# Changing a minibinder against ribosomal RNA large subunit methyltransferase H

The target is ribosomal RNA large subunit methyltransferase H from Clostridia.

Target sequence: MRLRIVCVGKIREKWLSEGIAEYRKRLSRYCETEIVEVPDSPDSLPDKQIAGREGAAILSRVKSSSVVWLMDLSGETMDSAGFSRELMKGFENGGSEITIVIGGSNGFSDEVIDRADRRIRFSDMTFTHPMSRLILLEQCFRAFKIARGETYHK

Starting binder: NPYSIIYKEAKKEIYKKFPNNSKDDLNEAIYKVMGALLEFVDKGVKLGDYEDKIIKIIKDKLKKKVKVSDEVLEFAIKLLIELFVKYLQ

Predicted structure:
Amino acid sequence: MRLRIVCVGKIREKWLSEGIAEYRKRLSRYCETEIVEVPDSPDSLPDKQIAGREGAAILSRVKSSSVVWLMDLSGETMDSAGFSRELMKGFENGGSEITIVIGGSNGFSDEVIDRADRRIRFSDMTFTHPMSRLILLEQCFRAFKIARGETYHK
Amino acid sequence: NPYSIIYKEAKKEIYKKFPNNSKDDLNEAIYKVMGALLEFVDKGVKLGDYEDKIIKIIKDKLKKKVKVSDEVLEFAIKLLIELFVKYLQ
């Protein structure tokens, strides 16, 4: 099983990069994890082109056979048990690979949305995009613990 | 936006030229070539000035990463260079 996380932008804070590394280590017992960073938009680029440019970069990193989920504020929510069930179904249906995309501040291009199989959000509360990367990894780890009946989620 | 126009025109031409290839495989080739061309654009390269060199570089970079033949890949690269020059440069 392989979990690919395609993210716009880089992590700049050491504590956050260390947290991400920790959860990747924890996940390694359950699946291979790959984090793919794509460049965010240049400072001078018009807003209407930002999503298009980021979308081209995102799509260049997505395999044609992969199941693709977007972390998106318009997406559906679910509880941890629901997310665990849907994540395991996604691996089963996607040839044991899922790609999850965390976009930039301007959302997703139409082409990215059209490629996606699902749109999901964590909650009604929002998080910064760097924090979303860490939160996603922790939720995936929790989903594996739930799916295997291991003590972690209460 | 110009990326949506490029996608639509590229898909139209490549599907017409290679109707026996899977659309998913053709789309993947388009997406990967676009990503590779963006790297040159980010460096300030005028794609039209270096077309033959860019074709070779991208073809070598992507031939093990796409499910299409070298012929299809080369067609996609030439097509997308033309579209990038037209709509982005």

Every structure and outcome here comes from a computed prediction, and none has been confirmed in the lab.

Trial 1. With the starting binder as the template, the first change is E51K, in the binder's third helix, where E51 has no lasting contact with the target. The change is predicted to be harmless. K51 also stays clear of the target, which probably explains why reversing the charge matters so little. The template keeps E51.

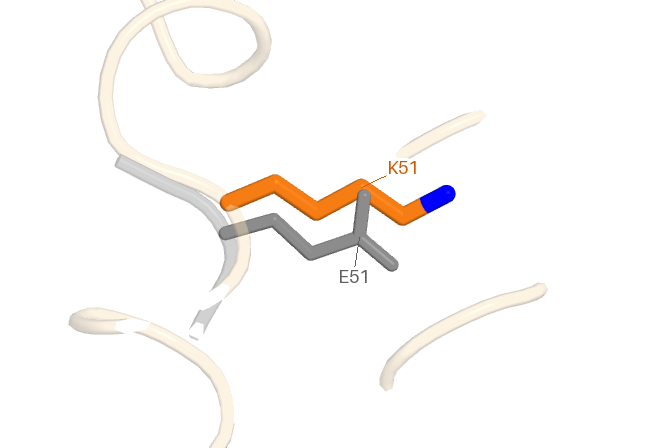
E51K, with no target residue near enough to draw; close-ups show the old side chain in gray, the new one in orange and target residues in blue. Dashes in these pictures mark polar contacts in a single prediction; the text goes by what most predictions agree on, which may be fewer bonds.

Trial 2. Y7L/F40L replaces two aromatic residues. Y7, in the first helix, rests against the target's A56, L59 and E111, while F40, in the second, is outside the interface. The pair is predicted to be tolerated, with no gain, and is not kept. L7 retains only the contact with E111, and L40 makes none. The tyrosine's reach to A56 and L59 seems dispensable in this setting.

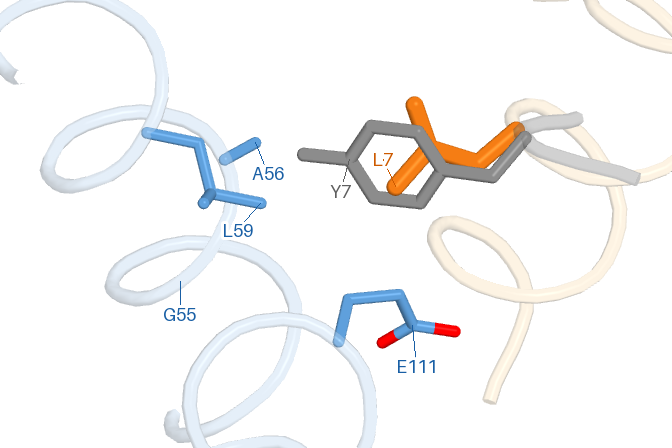
Y7L beside target residues G55, A56, L59 and E111.

Trial 3. Next comes Y3Q/K32Y. In the first helix, Y3 lies across the target's G52, R53 and A56; in the second, K32 donates a hydrogen bond to the backbone of the target's S60. Together the changes are predicted to be severely damaging, and both are dropped. The binder can no longer be placed reliably, so there are no new contacts to read. Losing either the ring or the hydrogen bond could be responsible, and this trial cannot separate them.

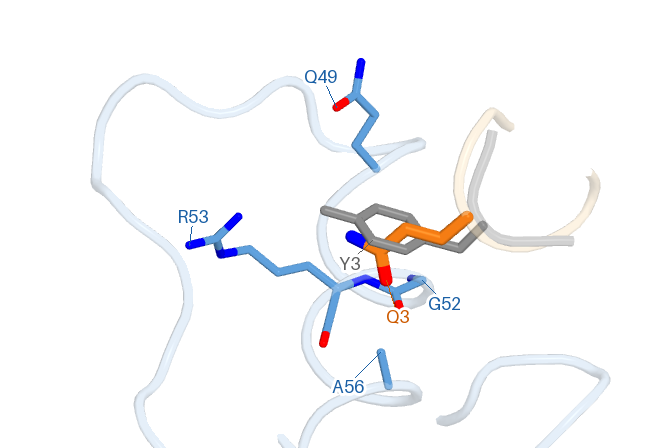
Y3Q, overlaid on the template's pose, with target residues Q49, G52, R53 and A56.

Trial 4. I5K/Y15R puts two positive charges into the first helix, replacing residues that do not regularly touch the target. Predicted binding stays about level. Neither K5 nor R15 finds a partner on the target, so the added charge appears to have nothing to act on. The template is unchanged.

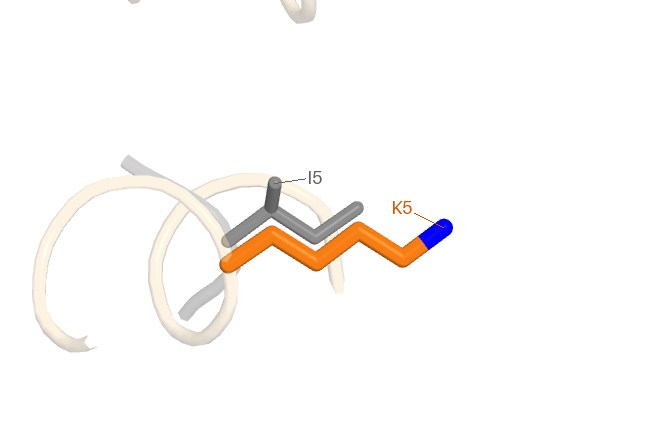
I5K, with no target residue within drawing range.

Trial 5. Y15R now comes alone, again replacing a tyrosine that sits off the interface. It is predicted to be harmless and is not carried forward. R15 forms no lasting contact either, and the result suggests that the previous pair was not hiding a gain cancelled by a loss.

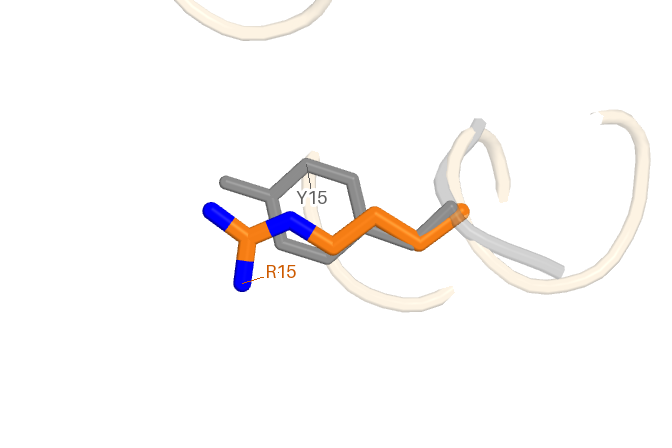
Y15R, with no target residue close enough to show.

Trial 6. L38F enlarges a second-helix side chain that sits against the target's R53 and A56. The change is predicted to diminish binding, so leucine stays. F38 touches the same residues, and the contacts alone do not explain the decline. A broad, rigid ring may simply fit less comfortably against this target helix than a branched aliphatic side chain.

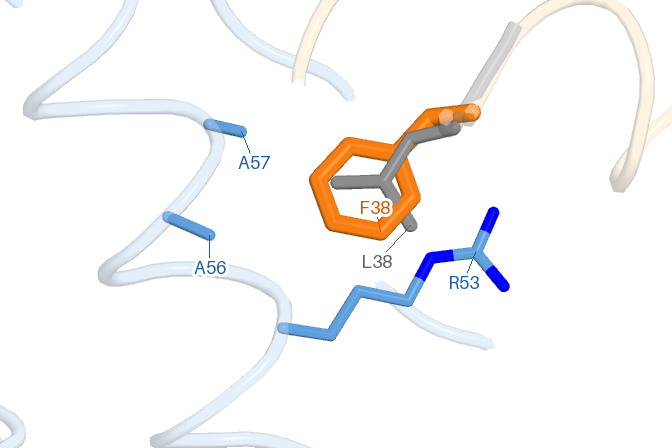
L38F next to target residues R53, A56 and A57.

Trial 7. Y3Q is tried by itself, removing the ring that covers the target's G52, R53 and A56. This one change is predicted to destabilize the complex drastically, and Y3 is retained. Again no dependable bound arrangement emerges. Glycine and alanine leave a shallow patch on a helix that a flat ring can cover, and a flexible, polar glutamine is probably a poor substitute. Y3Q is enough to account for the collapse in trial 3, which leaves the effect of K32Y unknown.

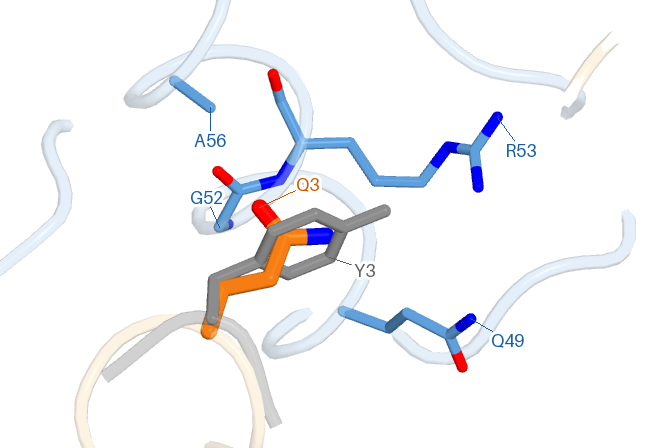
Y3Q with target residues Q49, G52, R53 and A56.

Trial 8. L38V shortens the leucine that meets the target's R53 and A56. Valine is predicted to be tolerated but offers no advantage, and the template keeps leucine. V38 still touches R53 while giving up A56. Taken with L38F, this suggests that the position copes better with lost volume than with added bulk.

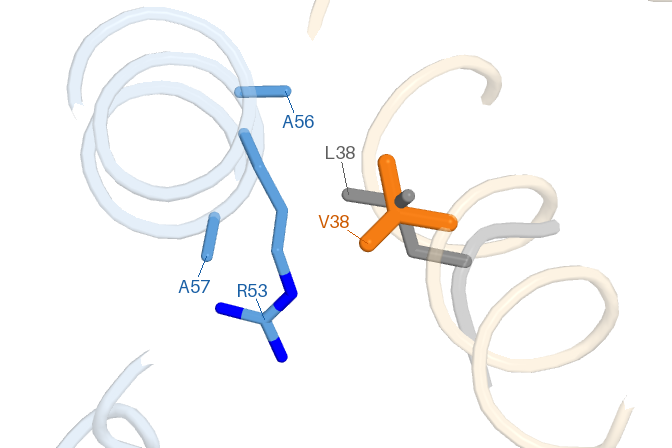
L38V next to target residues R53, A56 and A57.

Trial 9. Y7R exchanges the tyrosine lying against the target's A56, L59 and E111 for a long, positively charged side chain. The prediction is that this is very harmful, and it is discarded. The binder has no trustworthy placement afterward. Arginine might seem a natural partner for E111, but its charge would also lie near the nonpolar A56 and L59. Since uncharged leucine was accepted here, the trouble more likely comes from arginine's charge or length than from losing the ring.

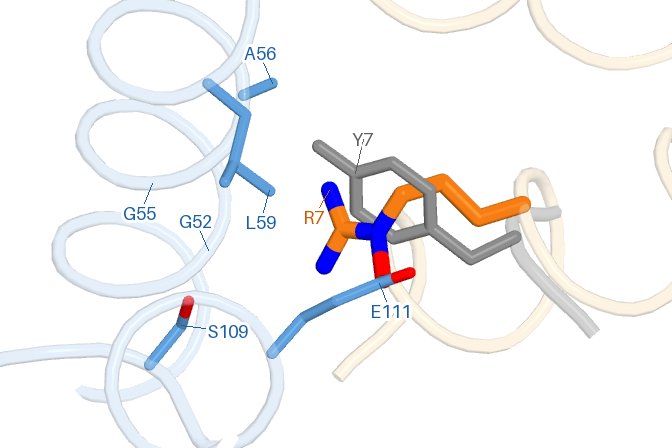
Y7R among target residues G52, G55, A56, L59, S109 and E111.

Trial 10. V41S puts a small polar residue in the second helix, where V41 has no persistent contact with the target. The change is predicted to be advantageous, and the variant becomes the template. S41 does not touch the target either, so the contacts offer no explanation. An indirect effect on neighbors such as the binder's L38 and D42, which both meet the target's R53, is one possibility.

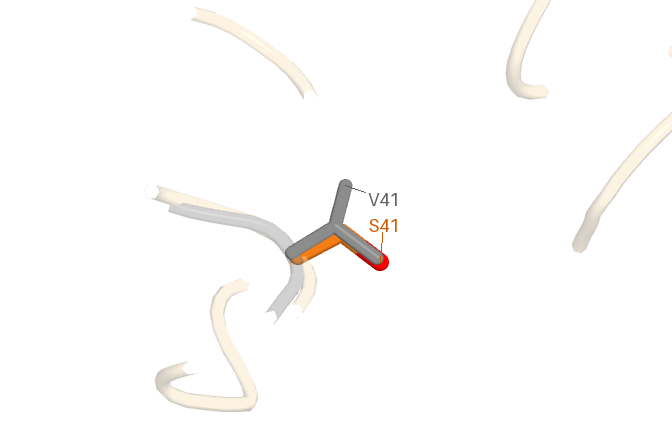
V41S, with no target residue near enough to appear.

Trial 11. Y7Q/E28D alters both of the first two helices. In the current template, Y7 touches the target's A56 and E111, while E28 leans on the target's loop residue S64 and hydrogen-bonds to its backbone. The pair is predicted to be tolerated, without improvement, and is set aside. Q7 keeps only E111, and the shorter D28 reaches S64 without the hydrogen bond. Elsewhere, the binder's Y3 leaves the target's A56 but hydrogen-bonds to R53, its L38 picks up the target's A57, and its K32 loses the bond to the target's S60. These gains and losses may roughly balance.

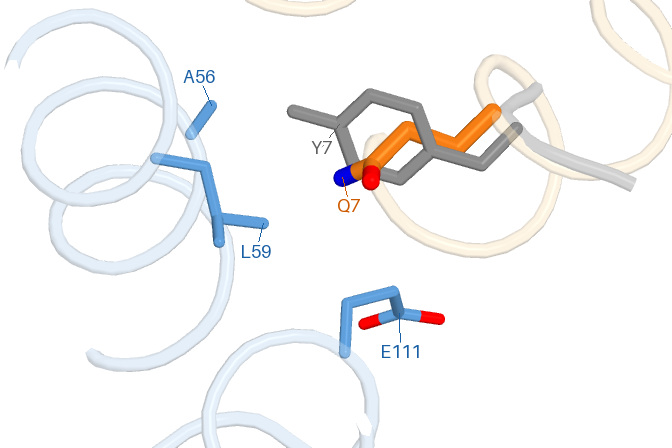
Y7Q beside target residues A56, L59 and E111.

Trial 12. N1D gives a negative side chain to the binder's first residue, which only grazes the target's K48. It is predicted to stabilize the complex and joins the template. D1 settles against K48, plausibly drawn by the opposite charge, although no salt bridge appears. Farther away, the target's E111 trades its hydrogen bond with the binder's S4 for one with Y31 and a salt bridge with K11. The binder's E28 also adds a hydrogen bond to the target's S64. The benefit may come partly from this wider adjustment.

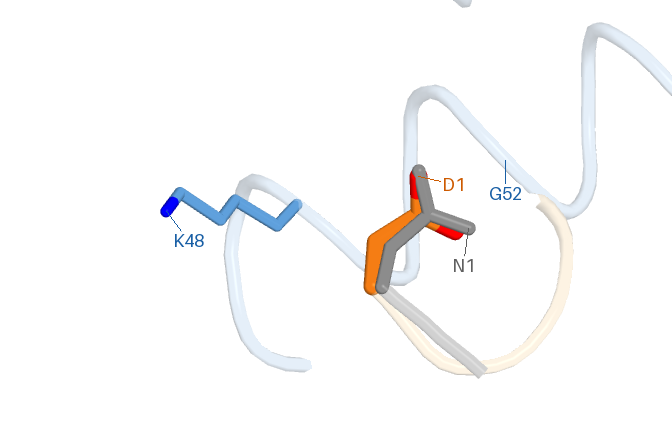
N1D near target residues K48 and G52.

Trial 13. P2L replaces the proline at the start of the first helix, which rests on the target's Q49. Little difference in binding is predicted, and proline stays. L2 only brushes Q49, which suggests that close contact at this edge contributes little.

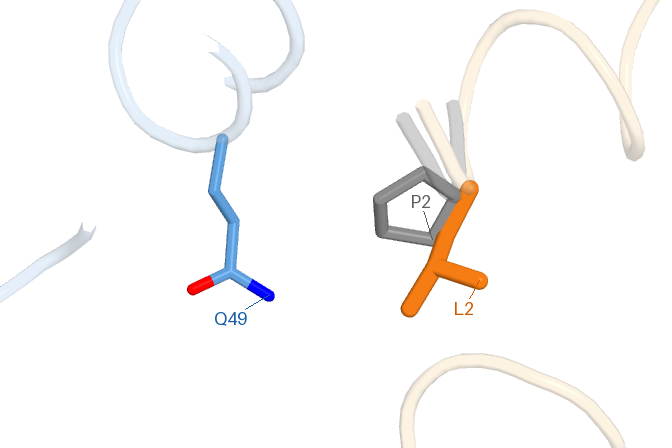
P2L beside the target's Q49.

Trial 14. D24A/K65I removes two charges. D24, in the second helix, just skims the target's S64, and K65, in the third, has no regular contact. The pair is predicted to boost binding, and both changes enter the template. A24 still only skims S64 and I65 remains off the interface, so the contacts do not account for the gain. Alanine may steady its helix better than aspartate, but neither change was tried alone and neither can take the credit.

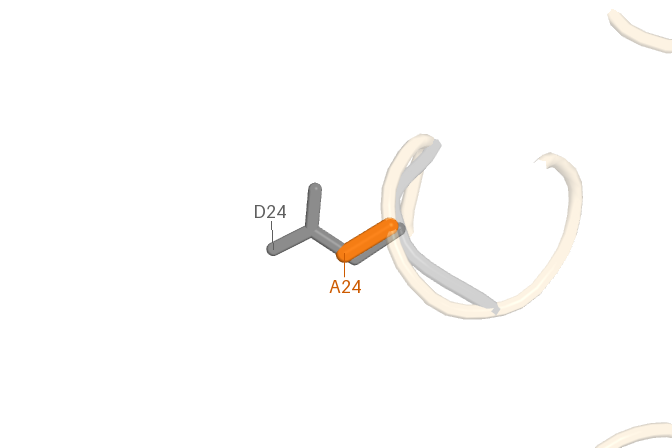
D24A, with no target residue within drawing range.

Trial 15. Y7L/K12E brings leucine back to position 7, where tyrosine touches the target's A56, L59 and E111, and reverses the charge of the binder's K12, which has no steady partner on the target. This combination is predicted to be damaging and is not adopted. L7 keeps only E111, and E12 makes no contact. The target's E111 loses its links to the binder's K11 and Y31 and returns to S4. The binder's Y3 shifts from the target's A56 toward Q49, while its L38 regains A56. Since Y7L was tolerated in trial 2, the cause could be K12E or a greater need for tyrosine in the newer arrangement around E111.

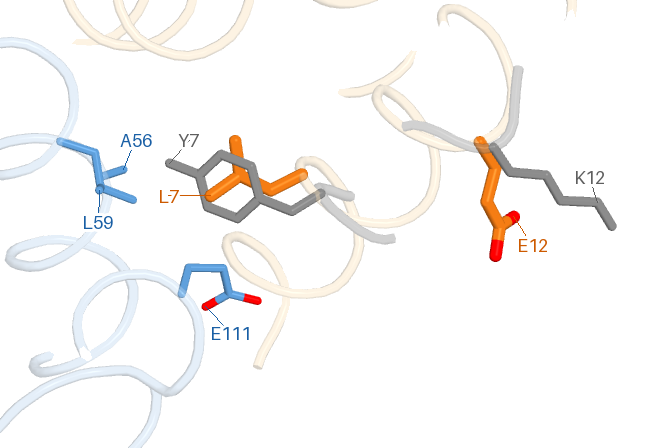
Y7L/K12E with target residues A56, L59 and E111.

Trial 16. E28R/L38W changes two second-helix residues. E28 sits against the target's S64 and hydrogen-bonds to it, backbone included, while L38 touches the target's R53. The pair is predicted to destabilize the complex severely, so the template stands. No credible bound position remains. Arginine cannot accept hydrogen bonds as glutamate does and would bring positive charge near the target's K63, while tryptophan is even bulkier than the unfavorable phenylalanine. Either or both could be responsible.

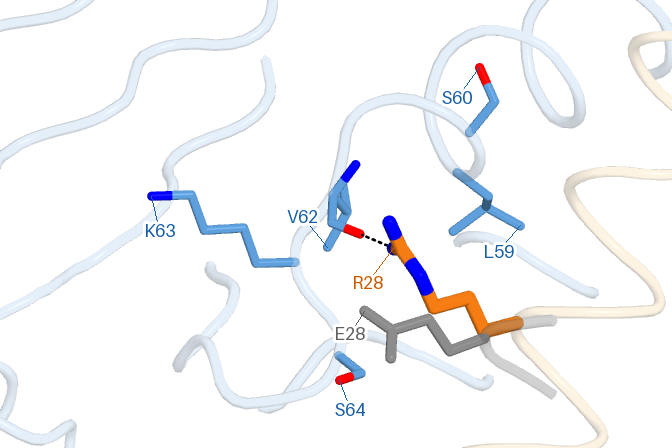
E28R near target residues L59, S60, V62, K63 and S64.

The best design overall is the template from trial 14, carrying N1D/D24A/V41S/K65I. It is predicted to bind far better than the starting binder, and its interface is modelled with confidence.

Final binder: DPYSIIYKEAKKEIYKKFPNNSKADLNEAIYKVMGALLEFSDKGVKLGDYEDKIIKIIKDKLKKIVKVSDEVLEFAIKLLIELFVKYLQ

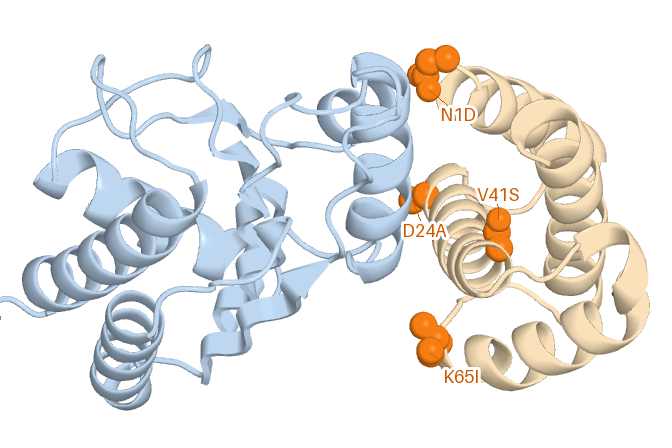
The whole final complex, with the target in pale blue, the binder in pale orange and side chains that differ from the start as orange spheres.

For this target, the predictions favor a binder that covers the helix running from K48 to S60 and also reaches S64 and E111. The clearest preference is for the binder's Y3, a flat ring over the target's G52, R53 and A56. Position 7 does well with tyrosine against the target's A56, L59 and E111, although uncharged replacements passed in earlier templates. Position 38 suits a modest aliphatic side chain, leucine or valine, beside the target's R53.

Around this center, the modelled interface pairs acidic binder residues with basic target ones: D1 with K48 and D42 with R53. The binder's K11 and Y31 engage the target's E111, and its E28 and K32 hydrogen-bond to the target's S64 and S60, respectively. Of these, only position 1 was changed on its own. The predictions also favor S41 and the A24/I65 pair, for reasons the contacts do not reveal. They argue against glutamine at 3, arginine at 7, phenylalanine at 38 and the combinations Y7L/K12E and E28R/L38W.